User: The surface this nanobody covers on the Bacillus group-specific protein is mostly helical, with some loop residues.

The target sequence is: MRKGYWNKSTALQVLHILLKEKYKMAEEDVLQTCDTKWVVANDLSTPLHNFWKNNPFRMLHDYNPEVYTIEKWEVIKRMRRKKRVGNKNTPIA

The starting nanobody is: QVQLVESGGGLVQAGGSLRLSCAASGRLFQKFALAWFRRAPGKEREFVAAIVPPPGIAYYTDSVKGRFTISRDHAKNTVSLQMNSLRPEDTAVYYCAAFDLLGTPDFFYYSWGQGTRVTVSA

A model of the two together, with the target as the first chain:
């Protein structure tokens, strides 16, 4: 019996089911689509908080570091900065 | 290492109900996410529902949400799919599956049952 019944393995099993079986999400779409709102809508907010500091990229990188790389994430962040022209806030991640 | 046996399929009229059952063997039942998939004639296998290890959060494909309920019975080592308000498009062979993450996603292990046929007549 476990009070905090989430662990990393269970959370990554759920993530796999969501990405590959439920949504069948193309890998190139994952980093853009799977933001905090998506994670909350799919009942993963508790493990995201507990294991990944509420950072969806950290979770995706743990799930598949060869596909969801830091380099790809930096591209996403740069695109989001361009959309906010003149905004000097820290990029999401 | 886990063996899965489905039962409960049959012929039912639209609007009716069926309850599928999947008996799992092996002591790893508690560790695996358990799921139902289906394959309609001429189509690829599609995800229907999954239930994660305890506490048992369930996930559904959109077309069955609100009509189907997946559940576990730990005492009997079974997973069930209660199917209500059945439609002809639910006609398929239904498969029980177990899967586990062993490291990266490239090492996911899937164990499949043999399937149980559900036919929903108009």
């Amino acid at each position: 019996m476990r009070k905090g019944y989430w662990n990393k393995s269970t959370a990554l099993q759920v993530l796999h089911i969501l990405l590959k079986e439920k949504y069948k999400m193309a890998e190139e779409d994952v980093l853009q689509t799977c933001d905090t709102k998506w994670v909350v809508a799919n009942d993963l907010s508790t493990p995201l908080h507990n294991f990944w500091k509420n950072n969806p990229f950290r979770m995706l990188h743990d799930y598949n570091p060869e596909v969801y790389t830091i380099e790809k994430w930096e591209v996403i962040k740069r695109m989001r900065r361009k959309k906010r022209v003149g905004n000097k806030n820290t990029p999401i991640a | 290492q886990v063996q899965l046996v489905e039962s409960g399929g049959g012929l039912v009229q639209a609007g009716g109900s069926l309850r599928l059952s999947c008996a799992a063997s092996g002591r790893l039942f508690q560790k695996f996410a358990l799921a139902w998939f289906r394959r309609a004639p001429g189509k690829e296998r599609e995800f229907v529902a999954a239930i994660v290890p305890p506490p048992g959060i369930a996930y559904y494909t959109d077309s069955v949400k609100g009509r189907f309920t997946i559940s576990r019975d730990h005492a009997k080592n079974t997973v069930s799919l209660q199917m209500n308000s059945l439609r002809p498009e639910d006609t398929a062979v239904y498969y029980c599956a177990a899967f586990d993450l062993l490291g990266t996603p490239d090492f996911f292990y899937y164990s499949w049952g043999q399937g149980t046929r559900v036919t929903v007549s108009a």

How do they meet?

Advisor: The binder's CDR2 lies against target Tyr5, Trp6, Val14 and Asp43, its CDR3 against Leu12, Gln13, His16, Ile17 and Tyr63, and its framework against Ile17, Glu21 and Lys22. Numbering runs sequentially along each chain rather than following an antibody scheme. All structures and binding changes here are computed predictions, not observations.

User: What do P55L, F99Q and Y110T do?

Advisor: They are predicted to weaken binding. Originally, binder Pro55 rests on target Tyr5, Phe99 on Ile17, and Tyr110 hydrogen-bonds to His16 and Glu21. The variant cannot be placed reliably, but threonine may be too short for those bonds.

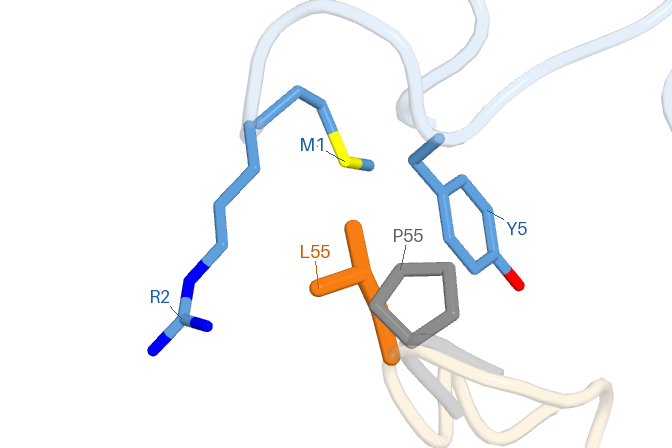
P55L is shown near target Met1, Arg2 and Tyr5, with the old side chain gray, the new one orange and target residues blue. Only one of the repeated predictions is pictured each time, with dashes for its possible hydrogen bonds; the description keeps to bonds found in a majority of the models.

User: What about V52L, P54N and I57W?

Advisor: This variant is predicted to impair binding. It enlarges binder Val52 and Ile57, which sit against target Val14 and Trp6. Its pose is uncertain, leaving the cause open.

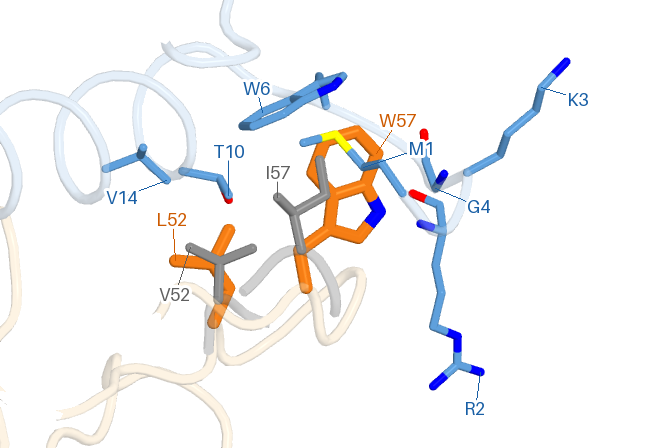
I57W and V52L are shown near target Trp6, Thr10 and Val14.

User: And A50S, P55R, F108Y and Y110R?

Advisor: The modelled interface deteriorates sharply, with no dependable pose. Binder Ala50, Pro55 and Phe108 originally offer nonpolar surface to target Ile17, Tyr5 and Tyr63. Added polarity and the loss of binder Tyr110 may both contribute.

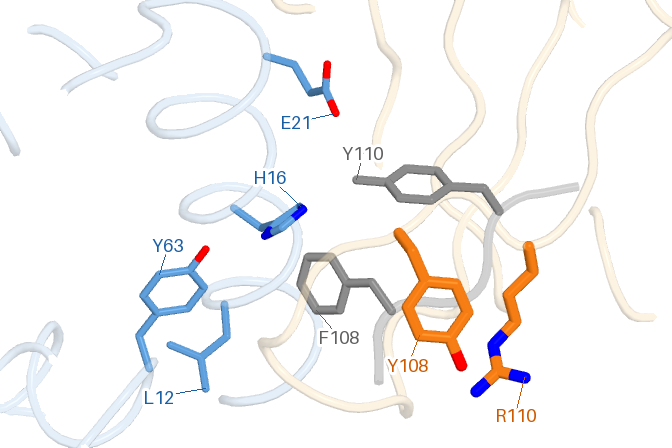
F108Y and Y110R are overlaid on the earlier pose near target His16, Glu21 and Tyr63.

User: How do Y59R, F99Y, D100Y and L101D fare?

Advisor: They are predicted to weaken binding greatly. Binder Tyr59 originally covers target Val14 and Leu18, while Leu101 meets Leu12. The new contacts are unresolved, but charges probably suit these hydrophobic patches poorly.

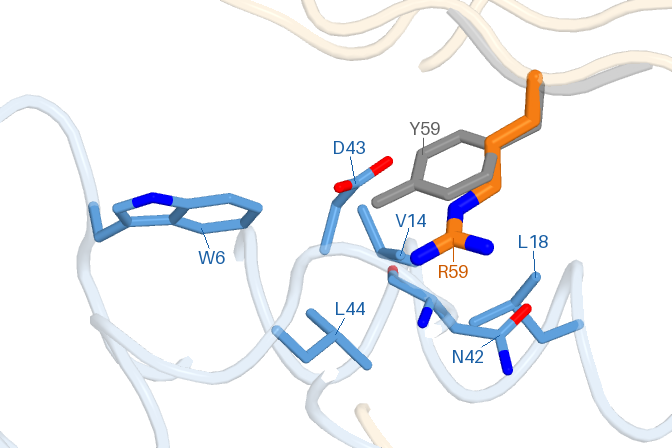
Y59R is overlaid on the earlier pose near target Val14, Leu18, Asn42 and Asp43.

User: What happens with A50F, P105S and F108S?

Advisor: Predicted binding is about the same, so the start remains the best design so far. Binder Phe50 reaches target Val14 as well as Ile17, while the serines give up packing on target Tyr63. Gains and losses may cancel.

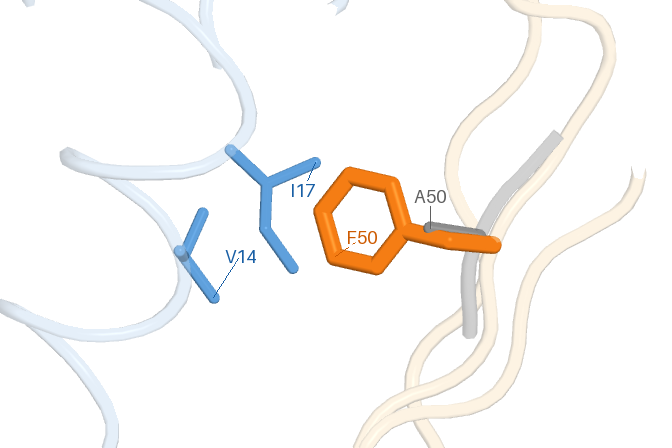
A50F is shown beside target Val14 and Ile17.

User: And F99Y, T104I and Y110R?

Advisor: These are predicted to impair binding. Binder Tyr99 trades target Ile17 for His16 and Glu21, but binder Arg110 loses the old tyrosine's hydrogen bonds, and position 104 still makes no lasting contact. Tyr99's new hydrogen bond to Glu21 apparently does not compensate.

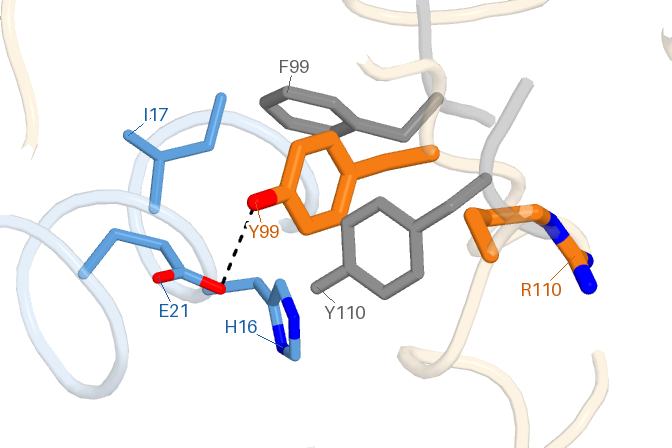
F99Y and Y110R are shown with target His16, Ile17 and Glu21.

User: What about K31R, A50K, V52Y and L101I?

Advisor: The modelled interface deteriorates severely. No trustworthy pose emerges, though a lysine at binder position 50 could put a charge against hydrophobic target Ile17, where alanine sits in the starting design.

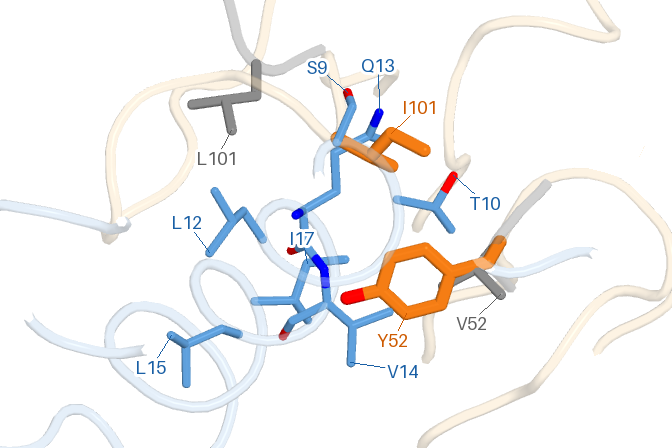
L101I and V52Y are overlaid on the earlier pose near target Leu12, Val14 and Ile17.

User: What do F32Y, F99L, P105T and F108V do?

Advisor: They leave predicted binding essentially unchanged. Binder Leu99 keeps the contact with target Ile17, and position 32 still only grazes Gln13. Binder Thr105 and Val108 largely release target Tyr63, suggesting that this packing is dispensable here.

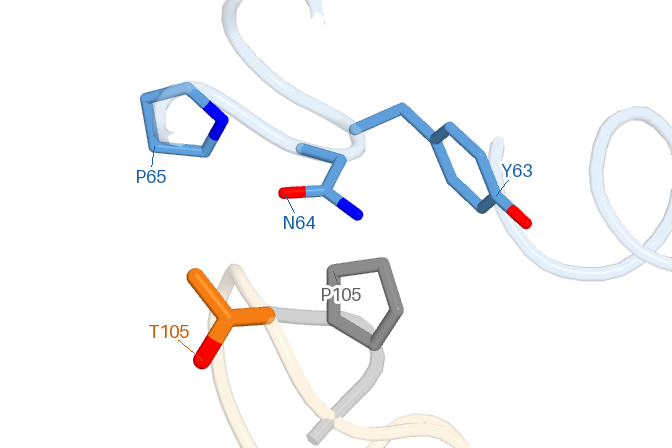
P105T is shown near target Tyr63, Asn64 and Pro65, with the old binder overlaid on the new pose.

User: And P55G, L101Y and P105T?

Advisor: The modelled interface holds about level. Binder Tyr101 lies against target Leu12 as leucine does. Binder Pro54 takes over target Tyr5 from position 55, which may cushion the change to glycine.

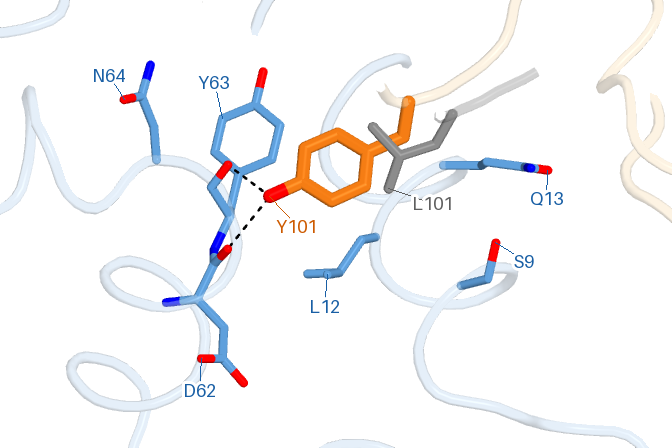
L101Y is shown near target Ser9, Leu12 and Gln13.

User: How about P55Q, Y59W and F99Y?

Advisor: This combination is predicted to weaken binding, and its placement is uncertain. Binder Tyr59 originally hydrogen-bonds to the backbone of target Asn42. Tryptophan is aromatic too, but it is bulkier and lacks the hydroxyl, so it may not fit.

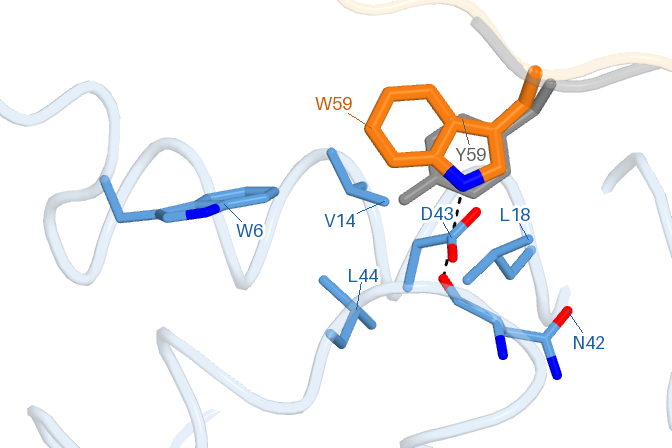
Y59W is shown with target Val14, Leu18, Asn42 and Asp43.

User: What follows from K31Q, P55I, F99T and L101E?

Advisor: They are predicted to impair binding greatly. Without a reliable pose, one can only infer that binder Thr99 and Glu101 are poor replacements for the hydrophobic side chains covering target Ile17 and Leu12.

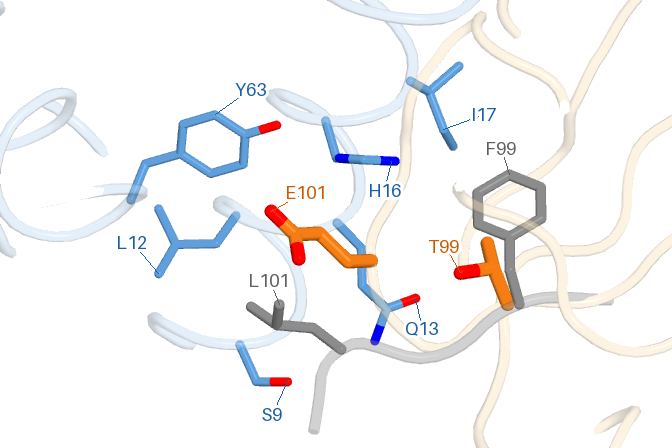
L101E and F99T are overlaid on the earlier pose near target Leu12, Gln13 and Ile17.

User: And A50Y, P54W and Y110N?

Advisor: The modelled interface deteriorates. Binder Tyr50 adds contact with target Val14, but Trp54 only brushes Tyr5, and Asn110 loses the bonds to His16 and Glu21. Binder Val52 and Ile57 also lose packing, so the losses seem to dominate.

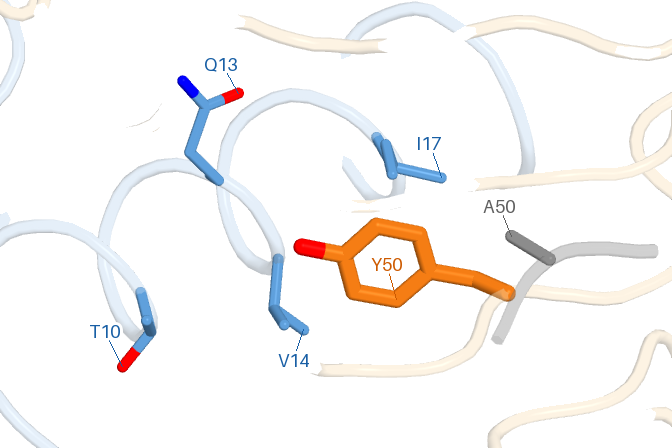
A50Y is shown beside target Val14 and Ile17.

User: What happens with A33G, D100N and P105G?

Advisor: Predicted binding is about unchanged. Binder positions 33 and 100 lose their hydrogen bonds to target Gln13, and binder Gly105 leaves target Tyr63 and Asn64. The contacts do not explain why this costs so little.

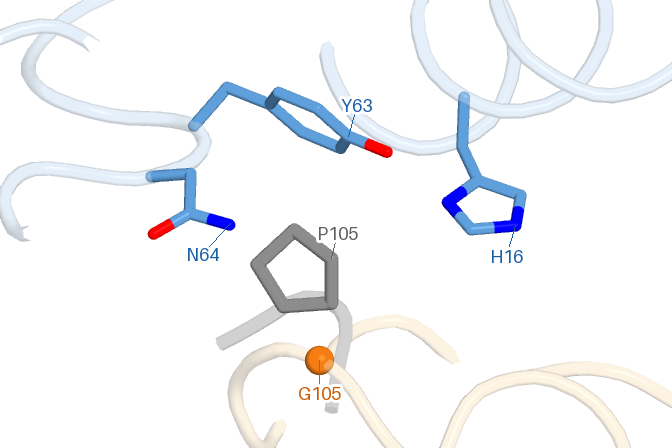
P105G is shown near target His16, Tyr63 and Asn64.

User: What about V52W, I57M and F108T?

Advisor: The modelled interface neither clearly improves nor deteriorates, so the start is still the best design so far. Binder Trp52 spreads over target Thr10, Gln13, Val14 and Ile17, and binder Met57 adds target Tyr5. However, the pose shifts, binder Thr108 disengages, and Ala33 loses its backbone hydrogen bond to target Gln13, perhaps offsetting the gains.

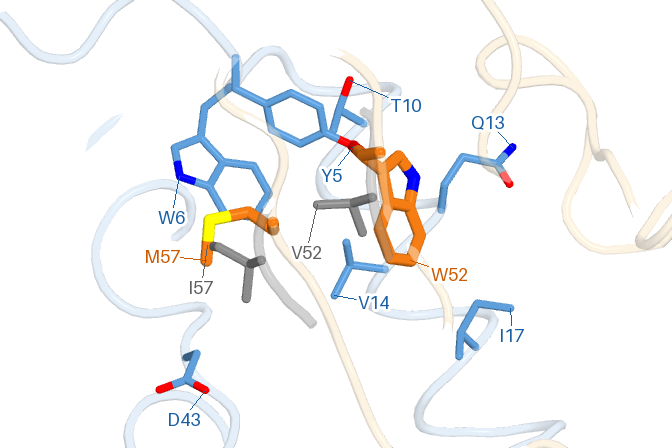
V52W and I57M are shown with target Tyr5, Trp6, Thr10 and Val14.

User: What do K31N, A33V and F99L do?

Advisor: They are predicted to strengthen binding greatly, making this the best design so far. Binder Val33 keeps the backbone bond to target Gln13 and adds packing against Thr10 and Gln13. Binder Leu99 retains target Ile17, adds Gln13 and His16, and bonds to Gln13 through its backbone, while binder Asn31 stays peripheral. Branched aliphatic side chains seem to fit this helix closely, although no substitution is isolated, and F99L also appears in an earlier neutral variant.

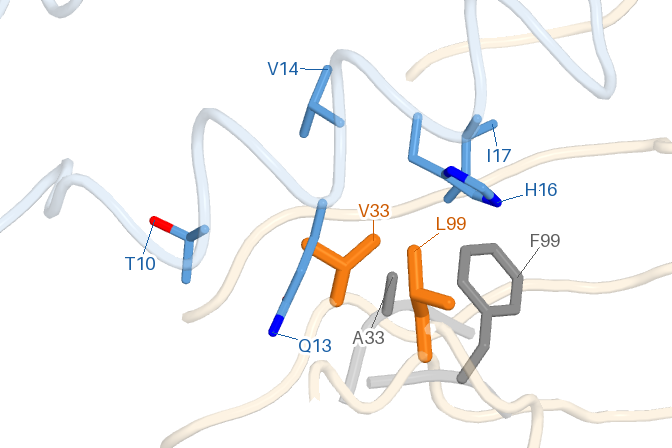
F99L and A33V are shown with target Thr10, Gln13, His16 and Ile17.

User: Building on that, what about G56L, Y59D and Y110T?

Advisor: The modelled interface deteriorates sharply, and the pose becomes unclear. Aspartate at binder position 59 removes the ring covering target Val14 and Leu18 and may repel Asp43. Binder Thr110 probably cannot reach target Glu21 as tyrosine does.

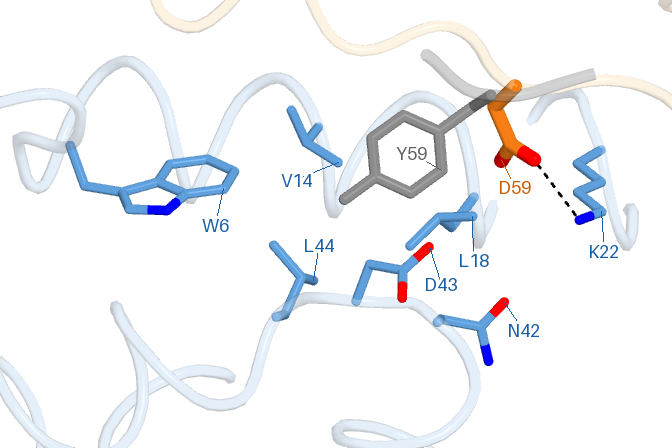
Y59D is shown near target Val14, Leu18, Asn42 and Asp43.

User: And F32N, P55G, I57T and D106S?

Advisor: These are predicted to improve binding and are carried forward. Binder Gly55 and Thr57 release target Tyr5, which binder Pro54 picks up, and Thr57 stays against target Asp43. Binder Asn32 only skims target Gln13. Binder Ser106 grazes target Asp62, so removing the binder's aspartate may ease repulsion, but the contacts do not clearly explain the gain.

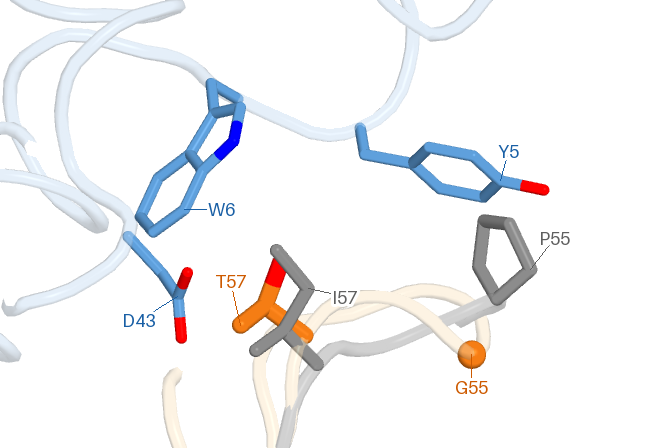
I57T and P55G are shown with target Tyr5, Trp6 and Asp43.

User: From there, what do P54D, P105T and F108I do?

Advisor: Predicted binding hardly moves, so they are not kept. Binder Asp54 hydrogen-bonds to the backbone of target Gly4 and Tyr5. In a possible trade-off, binder Thr105 leaves target Pro65, and Ile108 loses Leu12 and Gln13.

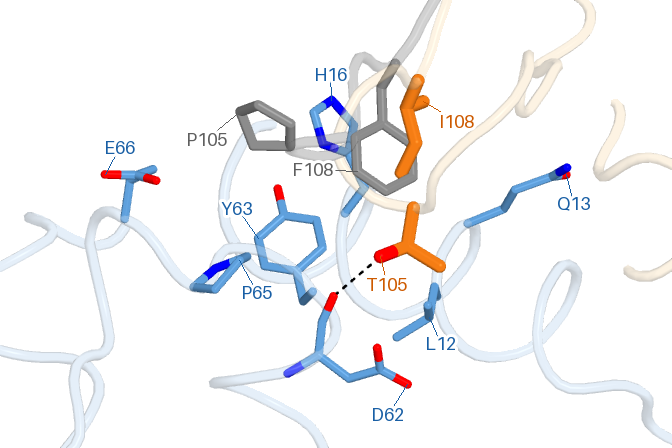
F108I and P105T are shown near target Leu12, His16, Tyr63 and Pro65.

User: How about V33T, P105T and F108V?

Advisor: They are predicted to weaken binding. Binder Thr33 gains a hydrogen bond to target Gln13 but loses Thr10. Binder Val108 keeps only target His16, and Thr105 leaves Pro65. The added polar contacts apparently cannot replace the lost packing.

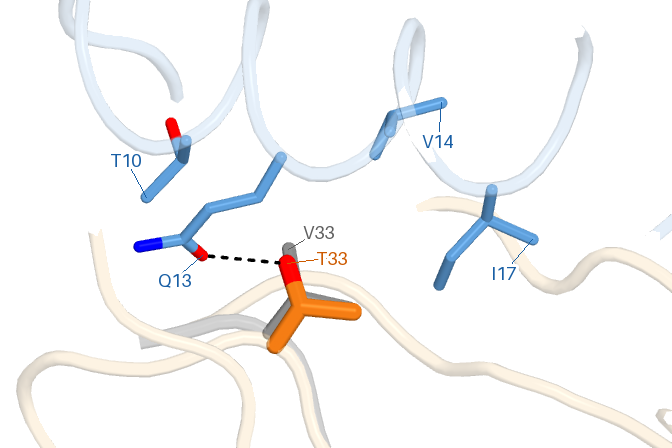
V33T is shown beside target Thr10, Gln13, Val14 and Ile17.

User: Which design is best overall?

Advisor: The one carrying K31N, F32N, A33V, P55G, I57T, F99L and D106S. It has a confidently modelled interface and is predicted to bind far better than the start.

Its sequence is: QVQLVESGGGLVQAGGSLRLSCAASGRLFQNNVLAWFRRAPGKEREFVAAIVPPGGTAYYTDSVKGRFTISRDHAKNTVSLQMNSLRPEDTAVYYCAALDLLGTPSFFYYSWGQGTRVTVSA

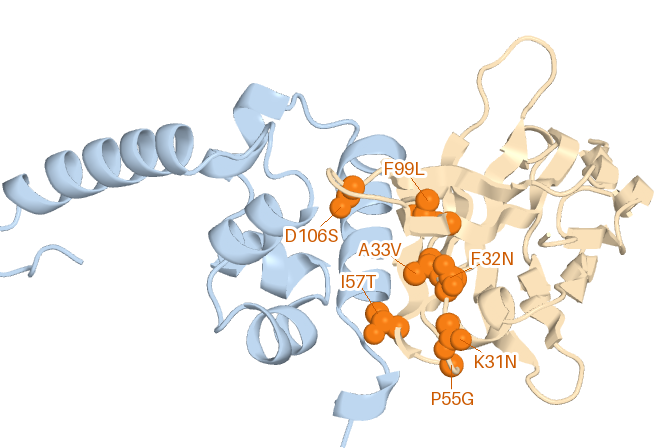
The whole complex is shown with the target pale blue, the binder pale orange and the substituted side chains as orange spheres.

User: What does this target want from a binder?

Advisor: The predictions favor aliphatic side chains, binder Val33 and Leu99, against the target helix from Thr10 to Ile17. They also favor keeping binder Tyr59, which covers target Val14 and Leu18 while bonding to the Asn42 and Asp43 backbone, and binder Tyr110, which bonds to target Glu21. Every variant replacing either tyrosine fares worse, though always alongside other substitutions.

Nonpolar support comes from binder Phe37 and Phe47 at target Glu21, binder Leu101 and Phe108 at target Leu12, and binder Pro54 at target Tyr5. Binder position 55 appears to tolerate glycine, and position 105 several small side chains. The predictions argue against charges at binder positions 59 and 101, polar groups at 99, and trading close packing on the helix for extra hydrogen bonds.